# Designing a minibinder for a putative general stress protein

Target, a putative general stress protein from Alphaproteobacteria: MAQQAQTAQPGDERAEKLWHMIKDVDVAMMTTHDGGLLRSRPMWTLQQGGFDGRLHFFTRASSAKAGEIGRDHEVALSYADPKTQSYVSVSGTARLGRDGDLIRRFWAEPMRTWFPQGPEDPDLALLTVEVEAAEYWDSPSSAMVHLYGYAKAALTGRPPHPGDTARLDFQGGGAPAGGRGRPG

Starting minibinder, 64 residues: QDYDEELARAEARLRRSAKAIRRDDNDENREDAFQAGNELRQLARRHGGKEATIIIKMFYSVLF

Predicted structure:
């Protein structure tokens, strides 16, 4: 069962767990509400050193998606790996930016296939999702969970439990718990 | 080696498909792009190449 929502802070064990699961799954289905429909597409989550309440993606500045997102668009991100029974749900607000230092930090040369002018390519945009809430479902081990759950249920008569679950709330993506204003 | 040649060929096909979608986003051009992406996906699976994997992961984020 999901835990009651709590405001997450930097260094929170559950926020670090969330980031680890996102890194392991890597690609999200990003869902947007566009023109009265919910539409989803795969988006590769750029790898970063730590989790600061933001998730980053590259996209084209000239795309129709970029124009729509430039108005602070609500999005959902779904990460799923059925082989490990690992699932993450993220709710947040998407923005486009052109932070050159951050773009260069994420840049890898095979991306030149899509952006021939490199990290300074005028069509390269950084899509940033400010995470407002997240939930995750994880099993410590698919084999271990099944074995332990069956054995425990047989001894106690209770049904097996799912793996580790949690719900996190990242107050508006920039307002950490404790009443602090926007972080730097 | 075979990987480098296959990668260059698949990359060129994918770039052409992306250009075609940018000019005219229709079902035929989307199908071409998905087939080109599948070639890169198969290449990455056979050879474990990081380059093909990065290109494929960017494919959807950039194209759609």
């Amino acid at each position: 069962m999901a835990q009651q929502a709590q405001t997450a802070q930097p260094g929170d064990e559950r926020a670090e767990k969330l980031w680890h699961m996102i890194k392991d799954v890597d690609v999200a289905m990003m869902t947007t509400h566009d023109g009265g429909l919910l539409r989803s597409r795969p988006m590769w989550t750029l790898q970063q050193g730590g989790f600061d309440g933001r998730l980053h993606f590259f996209t084209r500045a000239s795309s129709a998606k970029a124009g729509e997102i430039g108005r602070d668009h609500e999005v959902a991100l779904s990460y799923a790996d059925p082989k490990t029974q690992s699932y993450v749900s993220v709710s947040g607000t998407a923005r486009l930016g052109r932070d050159g230092d951050l773009i260069r930090r994420f840049w890898a040369e095979p991306m030149r296939t899509w952006f021939p002018q490199g990290p300074e390519d005028p069509d390269l945009a950084l899509l940033t999702v400010e995470v407002e809430a997240a939930e995750y479902w994880d099993s410590p081990s698919s084999a271990m969970v099944h074995l332990y759950g069956y054995a425990k249920a047989a001894l106690t008569g209770r049904p097996p439990h799912p793996g580790d679950t949690a719900r996190l709330d990242f107050q508006g993506g920039g307002a950490p718990a404790g009443g602090r204003g926007r972080p730097g | 080696q075979d990987y480098d040649e296959e990668l260059a060929r698949a990359e060129a096909r994918l770039r052409r498909s992306a250009k075609a979608i940018r000019r005219d986003d229709n079902d035929e051009n989307r199908e071409d792009a998905f087939q080109a992406g599948n070639e890169l996906r198969q290449l990455a699976r056979r050879h474990g190449g990081k380059e093909a994997t990065i290109i494929i992961k960017m494919f959807y984020s950039v194209l759609f």

The target site combines a hydrophobic surface (W44, F58, P110, M111, W114, F115), exposed strand backbone and the charged residues D26, R60 and K65. The binder lays helix 3 across it, while helix 1 rests against target T113 and W114. All structures and outcomes here are computed, so read every binding effect as a prediction.

## Variant 1

Q: Binder S61 touches target M43 and hydrogen-bonds to the W44 backbone, while binder L63 grazes target R60. Do S61->N and L63->Y damage binding?

A: They don't; predicted binding is stable, and the starting design remains the current lead. N61 adds a hydrogen bond to the target F58 backbone, and Y63 rests on target R60 and W114, without an evident net benefit.

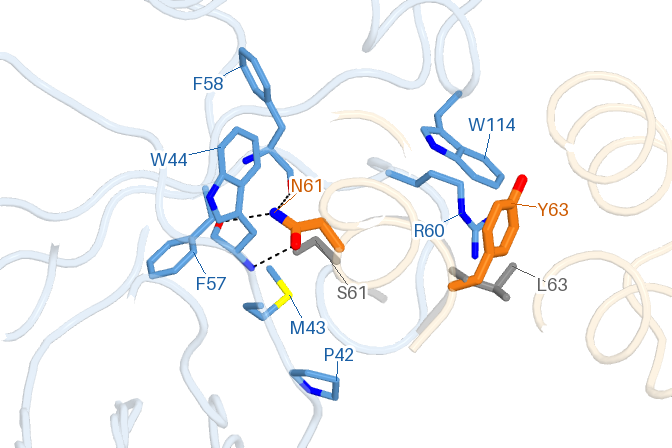
S61->N and L63->Y (old side chains gray, new orange) beside target W44, F58, R60 and W114 (blue). Throughout, dashed lines are the polar contacts of just the one model drawn; a bond that most other predictions lack is treated as absent in the text.

## Variant 2

Q: Are R15->S, R22->L, E51->D and M58->Q neutral together? Binder R15, R22 and E51 touch target T113, R60 and P110 respectively, and M58 nestles among target W44, F58, M111, W114 and F115.

A: No, they are predicted to be detrimental and are dropped. No reliable bound structure emerges. Putting a polar glutamine in a hydrophobic pocket is one plausible cause.

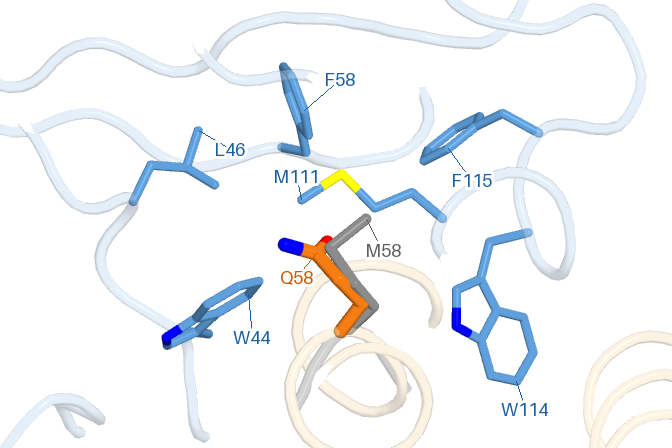
M58->Q among target W44, F58, M111, W114 and F115.

## Variant 3

Q: Should I worry about R15->K, R46->K, S61->N and V62->A? Binder R15 and S61 hydrogen-bond to target backbone, V62 touches target R60, W114 and F115, and R46 has no lasting contact.

A: No, they should enhance binding, and this becomes the current lead. N61 again bonds to the target F58 backbone, A62 still touches target W114 and F115, and K15 gives up arginine's backbone bonds. The smaller alanine may let helix 3 settle closer, though no replacement can be credited alone.

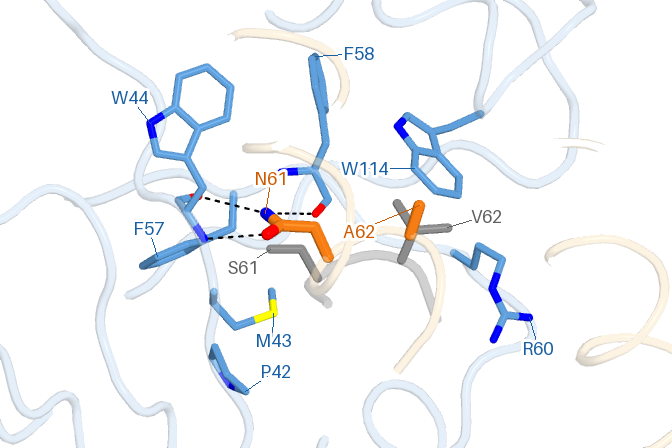
S61->N and V62->A near target W44, F58, R60 and W114.

## Variant 4

Q: Binder K15 leans on target T113, and M58 fills the hydrophobic pocket. Is it true that K15->R and M58->I would leave binding unaffected?

A: No, predicted binding drops, so neither is kept. R15 gains a hydrogen bond to target T113, but I58 misses target M111 and F115. Branched isoleucine probably cannot reach as deep as flexible methionine.

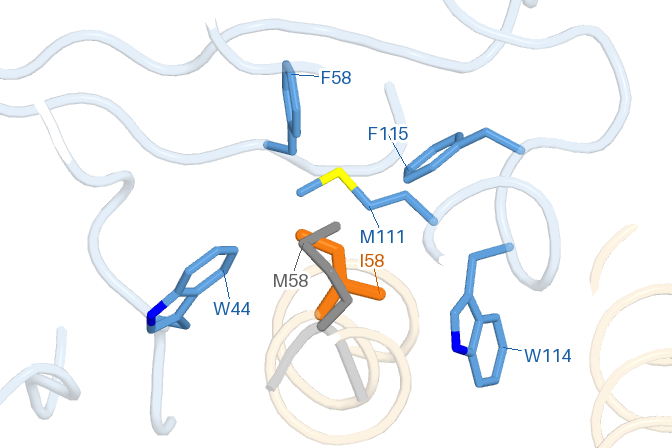
M58->I with target W44, F58, M111, W114 and F115.

## Variant 5

Q: Do R22->K, I55->V, F59->W and F64->M damage binding? Binder R22, I55 and F59 all contact target W114, and the F64 backbone bonds to target K65.

A: They do; predicted binding suffers badly, and the current lead stands. The complex cannot be modelled with confidence. Disturbing several neighbours of target W114 at once may spoil the fit around its ring.

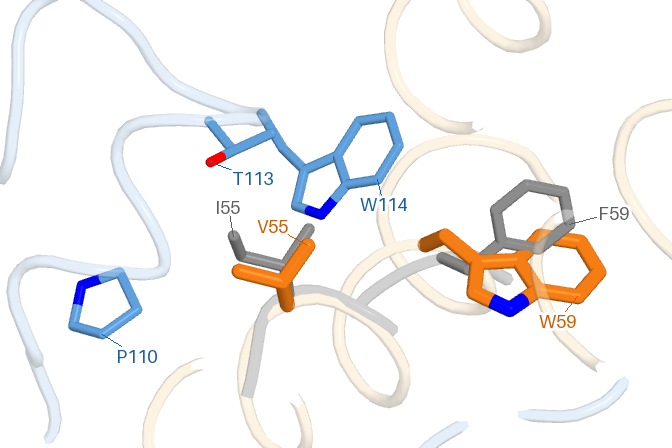
I55->V and F59->W beside target P110, T113 and W114.

## Variant 6

Q: Binder L40, on helix 2, makes no consistent target contact, and terminal F64 holds target K65 through its backbone. Are L40->Y and F64->L neutral?

A: No, they are predicted to be beneficial, and both join the current lead. Y40 stays out of the interface and L64 keeps the same backbone bond, so the contacts do not explain the gain.

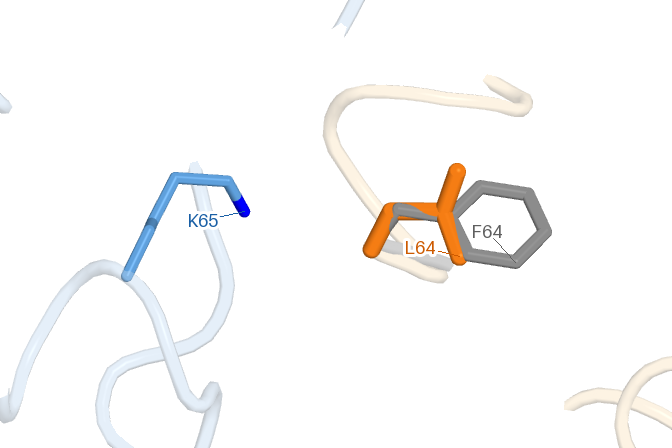
F64->L next to target K65.

## Variant 7

Q: I'm worried that S17->R, K19->A, E51->D and Y60->I might wreck binding. Should I be? Binder E51 touches target P110 and Y60 touches target P42, while S17 and K19 lack steady partners.

A: Yes, binding is predicted to worsen sharply, and the set is discarded. D51 and I60 keep those partners, but binder I55 and L63 lose their packing against target W114. Removing the broad tyrosine ring may shift helix 3.

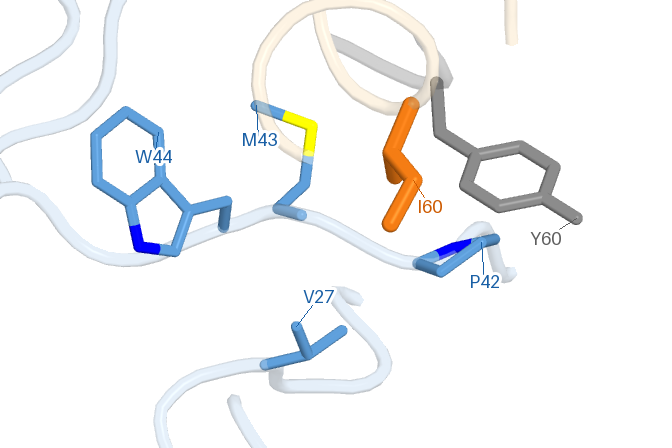
Y60->I near target V27, P42, M43 and W44.

## Variant 8

Q: Binder E11 hydrogen-bonds to target T113, and I55 lies against target P110, T113 and W114. Would E11->D and I55->P leave binding unaffected?

A: No, modelled binding falls, and the current lead stays. The shorter D11 loses its hydrogen bond, and P55 no longer packs against target W114. Proline, lacking a backbone NH, may also distort helix 3.

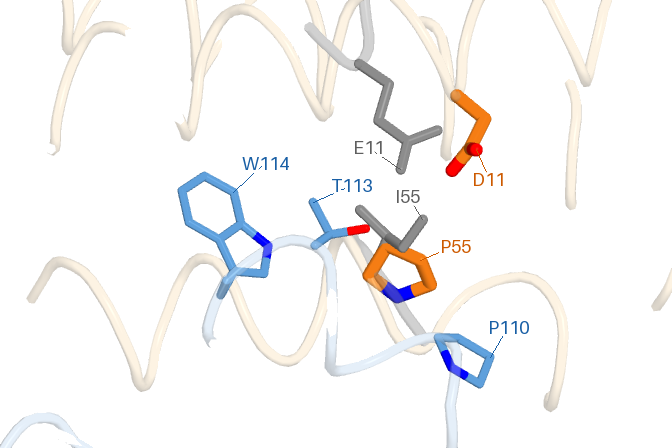
I55->P and E11->D with target P110, T113 and W114.

## Variant 9

Q: Do I55->L, K57->P, F59->Y and A62->E harm binding? Binder I55, F59 and A62 touch target W114, and K57 forms a salt bridge with target D26.

A: They do; computed binding is far weaker, and none is retained. There is no trustworthy pose to inspect, but a proline within the helix and a charge against aromatic rings are both likely liabilities.

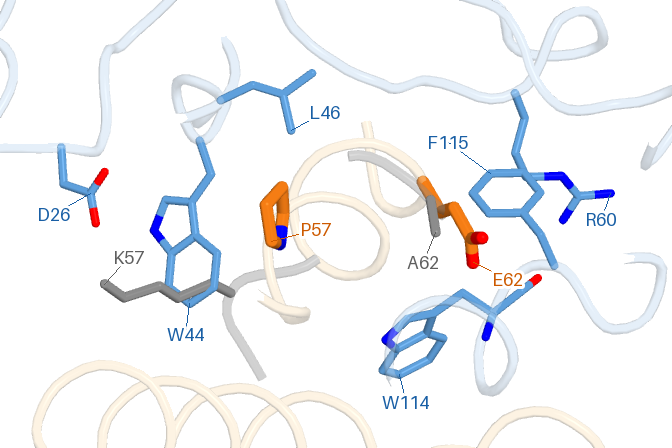
A62->E and K57->P near target D26, W44, R60, W114 and F115.

## Variant 10

Q: Binder L63 touches target W114, and the backbones of L63 and L64 bond to target R60 and K65 respectively. Is L63->A with L64->I a neutral change?

A: No, it is predicted to be detrimental and is set aside. Both new residues only brush the target, and those backbone bonds disappear. The binder's tail may need a larger side chain at 63 to stay seated.

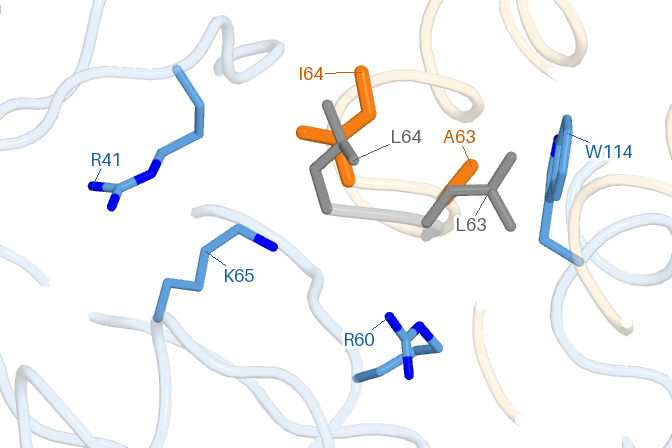
L64->I and L63->A beside target R41, R60, K65 and W114.

## Variant 11

Q: Should I fear for binding with I55->S and N61->S? Binder I55 covers target P110, T113 and W114, and N61 bonds to the backbone of target W44 and F58.

A: Yes, binding is predicted to worsen greatly, so the current lead holds. S55 loses isoleucine's packing, and S61 no longer reaches target F58. Since serine and asparagine at 61 fare similarly in variant 1, the lost hydrophobic bulk at 55 is the likelier cause.

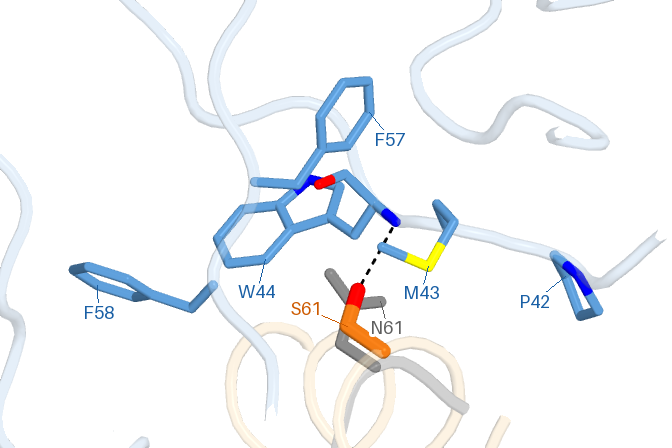
N61->S with target M43, W44 and F58.

## Variant 12

Q: Binder I54 meets target W44, P110 and M111, and Y60 meets target P42. Is it true that I54->L and Y60->L would make no difference?

A: No, predicted binding drops steeply, and both are rejected. The leucines keep those partners and L60 adds target V27, so the contacts offer no explanation. Side-chain shape may matter at either position.

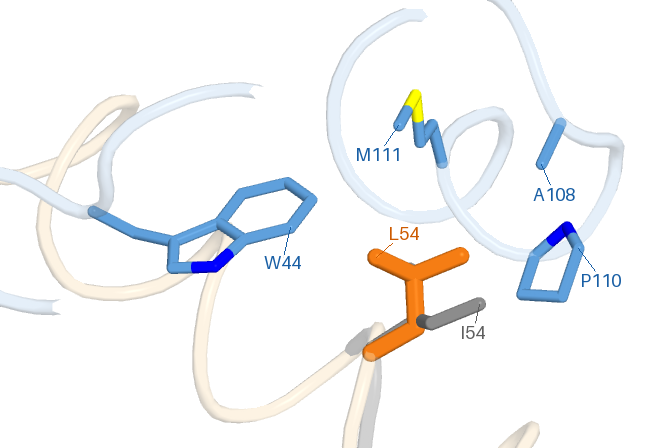
I54->L among target W44, A108, P110 and M111.

## Variant 13

Q: In the current lead, R22 bonds to the target W114 backbone and pairs with target D121 and D123, while M58 sits among the pocket's aromatic rings. Do R22->E and M58->Q damage binding?

A: They do; predicted binding suffers, and neither carries forward. E22 pairs with target R60 instead, and Q58 loses target W44, W114 and F115 while touching F58 and M111. The new salt bridge probably cannot repay these losses.

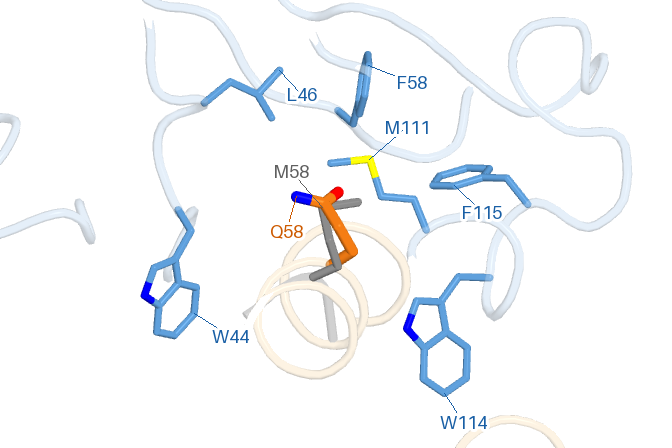
M58->Q beside target W44, F58, M111, W114 and F115.

## Variant 14

Q: Are E51->V and F59->W neutral, given that binder E51 rests on target P110 and F59 on target W114?

A: No, they are expected to be detrimental, leaving the current lead in place. Both partners are retained, so the cause is unclear. Tryptophan may crowd target W114, or valine may suit the start of helix 3 less well than an acidic residue.

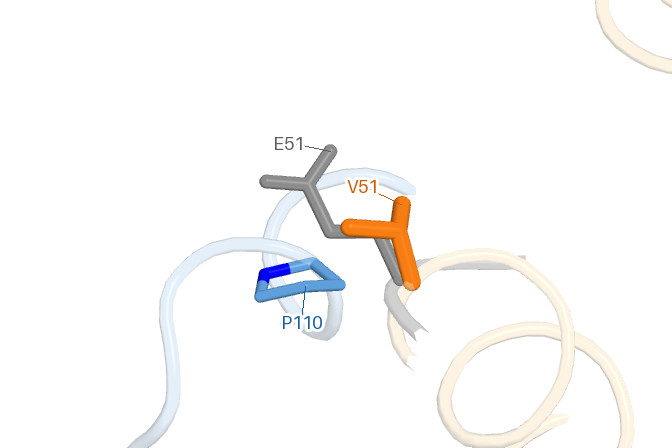
E51->V next to target P110.

## Variant 15

Q: Binder E51 touches target P110, while L63 touches target W114 and bonds through its backbone to target R60. Should I worry about E51->D and L63->Y?

A: No, they are predicted to enhance binding, and this becomes the current lead. D51 stays on target P110, and Y63 spans target R60 and W114, plausibly because a flat ring suits both arginine and tryptophan. However, Y63 also appears in the neutral variant 1, so the gain may depend on D51 or on earlier replacements.

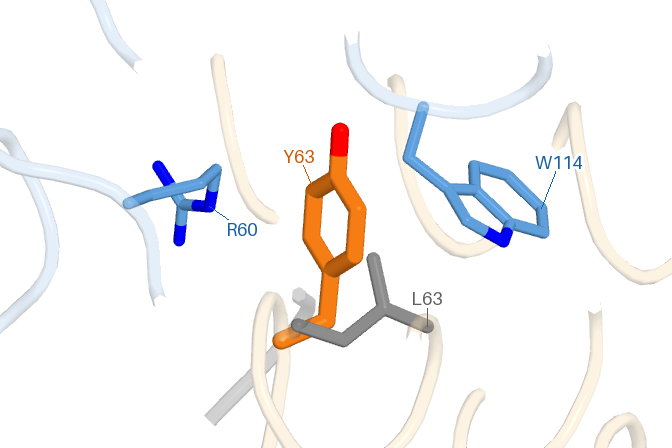
L63->Y with target R60 and W114.

## Variant 16

Q: Would Y40->L, K57->Q, Y60->I and Y63->F leave binding unaffected? Binder K57 pairs with target D26, Y60 now touches target W44, Y63 touches target R60 and W114, and Y40 has no regular partner.

A: No, computed binding plunges, and the set is dropped. Q57 trades the salt bridge for hydrogen bonds, I60 meets target P42 instead of W44, and F63 keeps tyrosine's partners. As in variants 7 and 12, losing binder Y60 is a suspect, though it never changes alone.

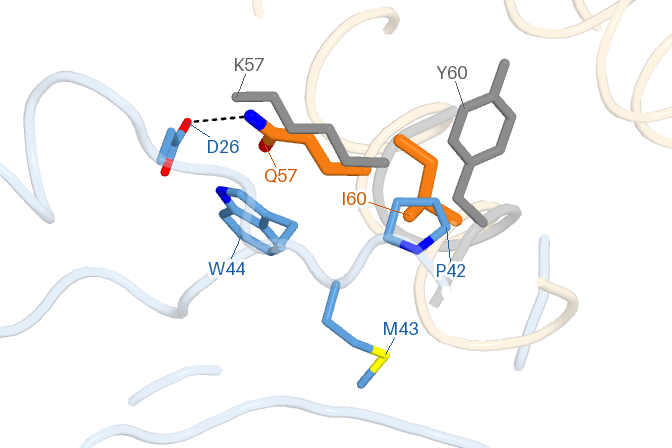
K57->Q and Y60->I near target D26, P42, M43 and W44.

## Variant 17

Q: Do D27->E and K57->L damage binding? Binder D27, on helix 2, has no persistent contact, while K57 pairs with target D26 and lies along target W44.

A: They don't; predicted binding holds about steady, and the current lead is unchanged. L57 loses the salt bridge but still touches target W44, suggesting that nonpolar packing can suffice here.

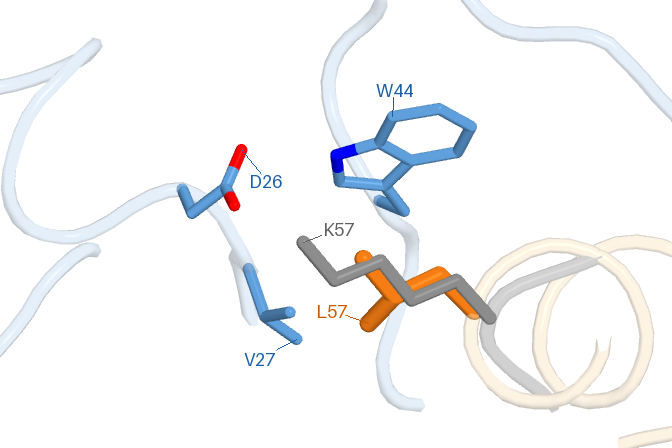
K57->L beside target D26, V27 and W44.

## Variant 18

Q: Is S17->K with K57->L neutral? Binder S17, on helix 1, lacks a steady partner, and K57 contacts target D26 and W44.

A: Yes, the prediction is essentially neutral, and neither is adopted. K17 finds no lasting contact and L57 again rests on target W44, supporting the inference that the salt bridge is dispensable.

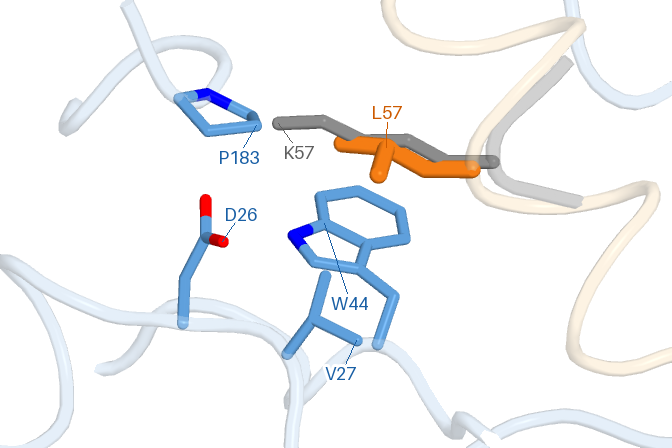
K57->L with target D26, V27, W44 and P183.

## What this target wants from a binder

The best design overall is variant 15: QDYDEELARAEARLKRSAKAIRRDDNDENREDAFQAGNEYRQLARKHGGKDATIIIKMFYNAYL

It carries R15->K, L40->Y, R46->K, E51->D, S61->N, V62->A, L63->Y and F64->L. It is predicted to bind far better than the starting design, and its interface is modelled with confidence.

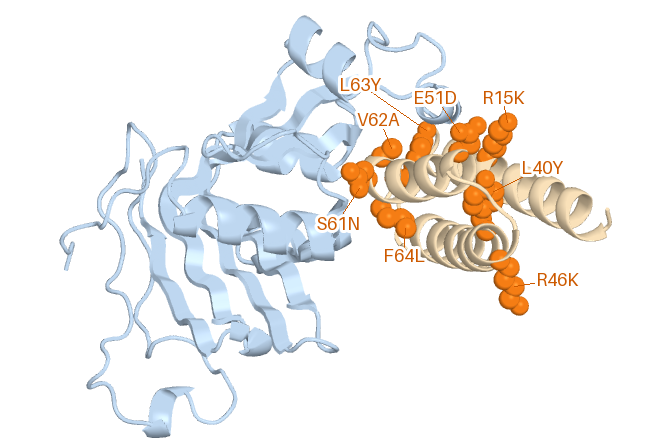
The final complex, with the target pale blue, the binder pale orange and side chains that differ from the start as orange spheres.

The predictions favor a hydrophobic face on helix 3: isoleucines at 54 and 55 around target P110, a flexible methionine at 58 reaching target F58 and M111, and phenylalanine at 59 against target W114. Binder L14, K15, A18 and R22 meet that same tryptophan from helix 1.

Toward the binder's end, they favor tyrosine at 60 near target P42 and W44, asparagine at 61 to bond with strand backbone, a small alanine at 62, and tyrosine at 63 against target R60 and W114. Binder position 57 accepts lysine or leucine alongside target W44.

They disfavor proline within helix 3, polar or shortened side chains at binder positions 55 and 58, larger rings at 59, aliphatic residues at 60 and glutamate at 62. Because every variant combines replacements, each of these preferences is an inference.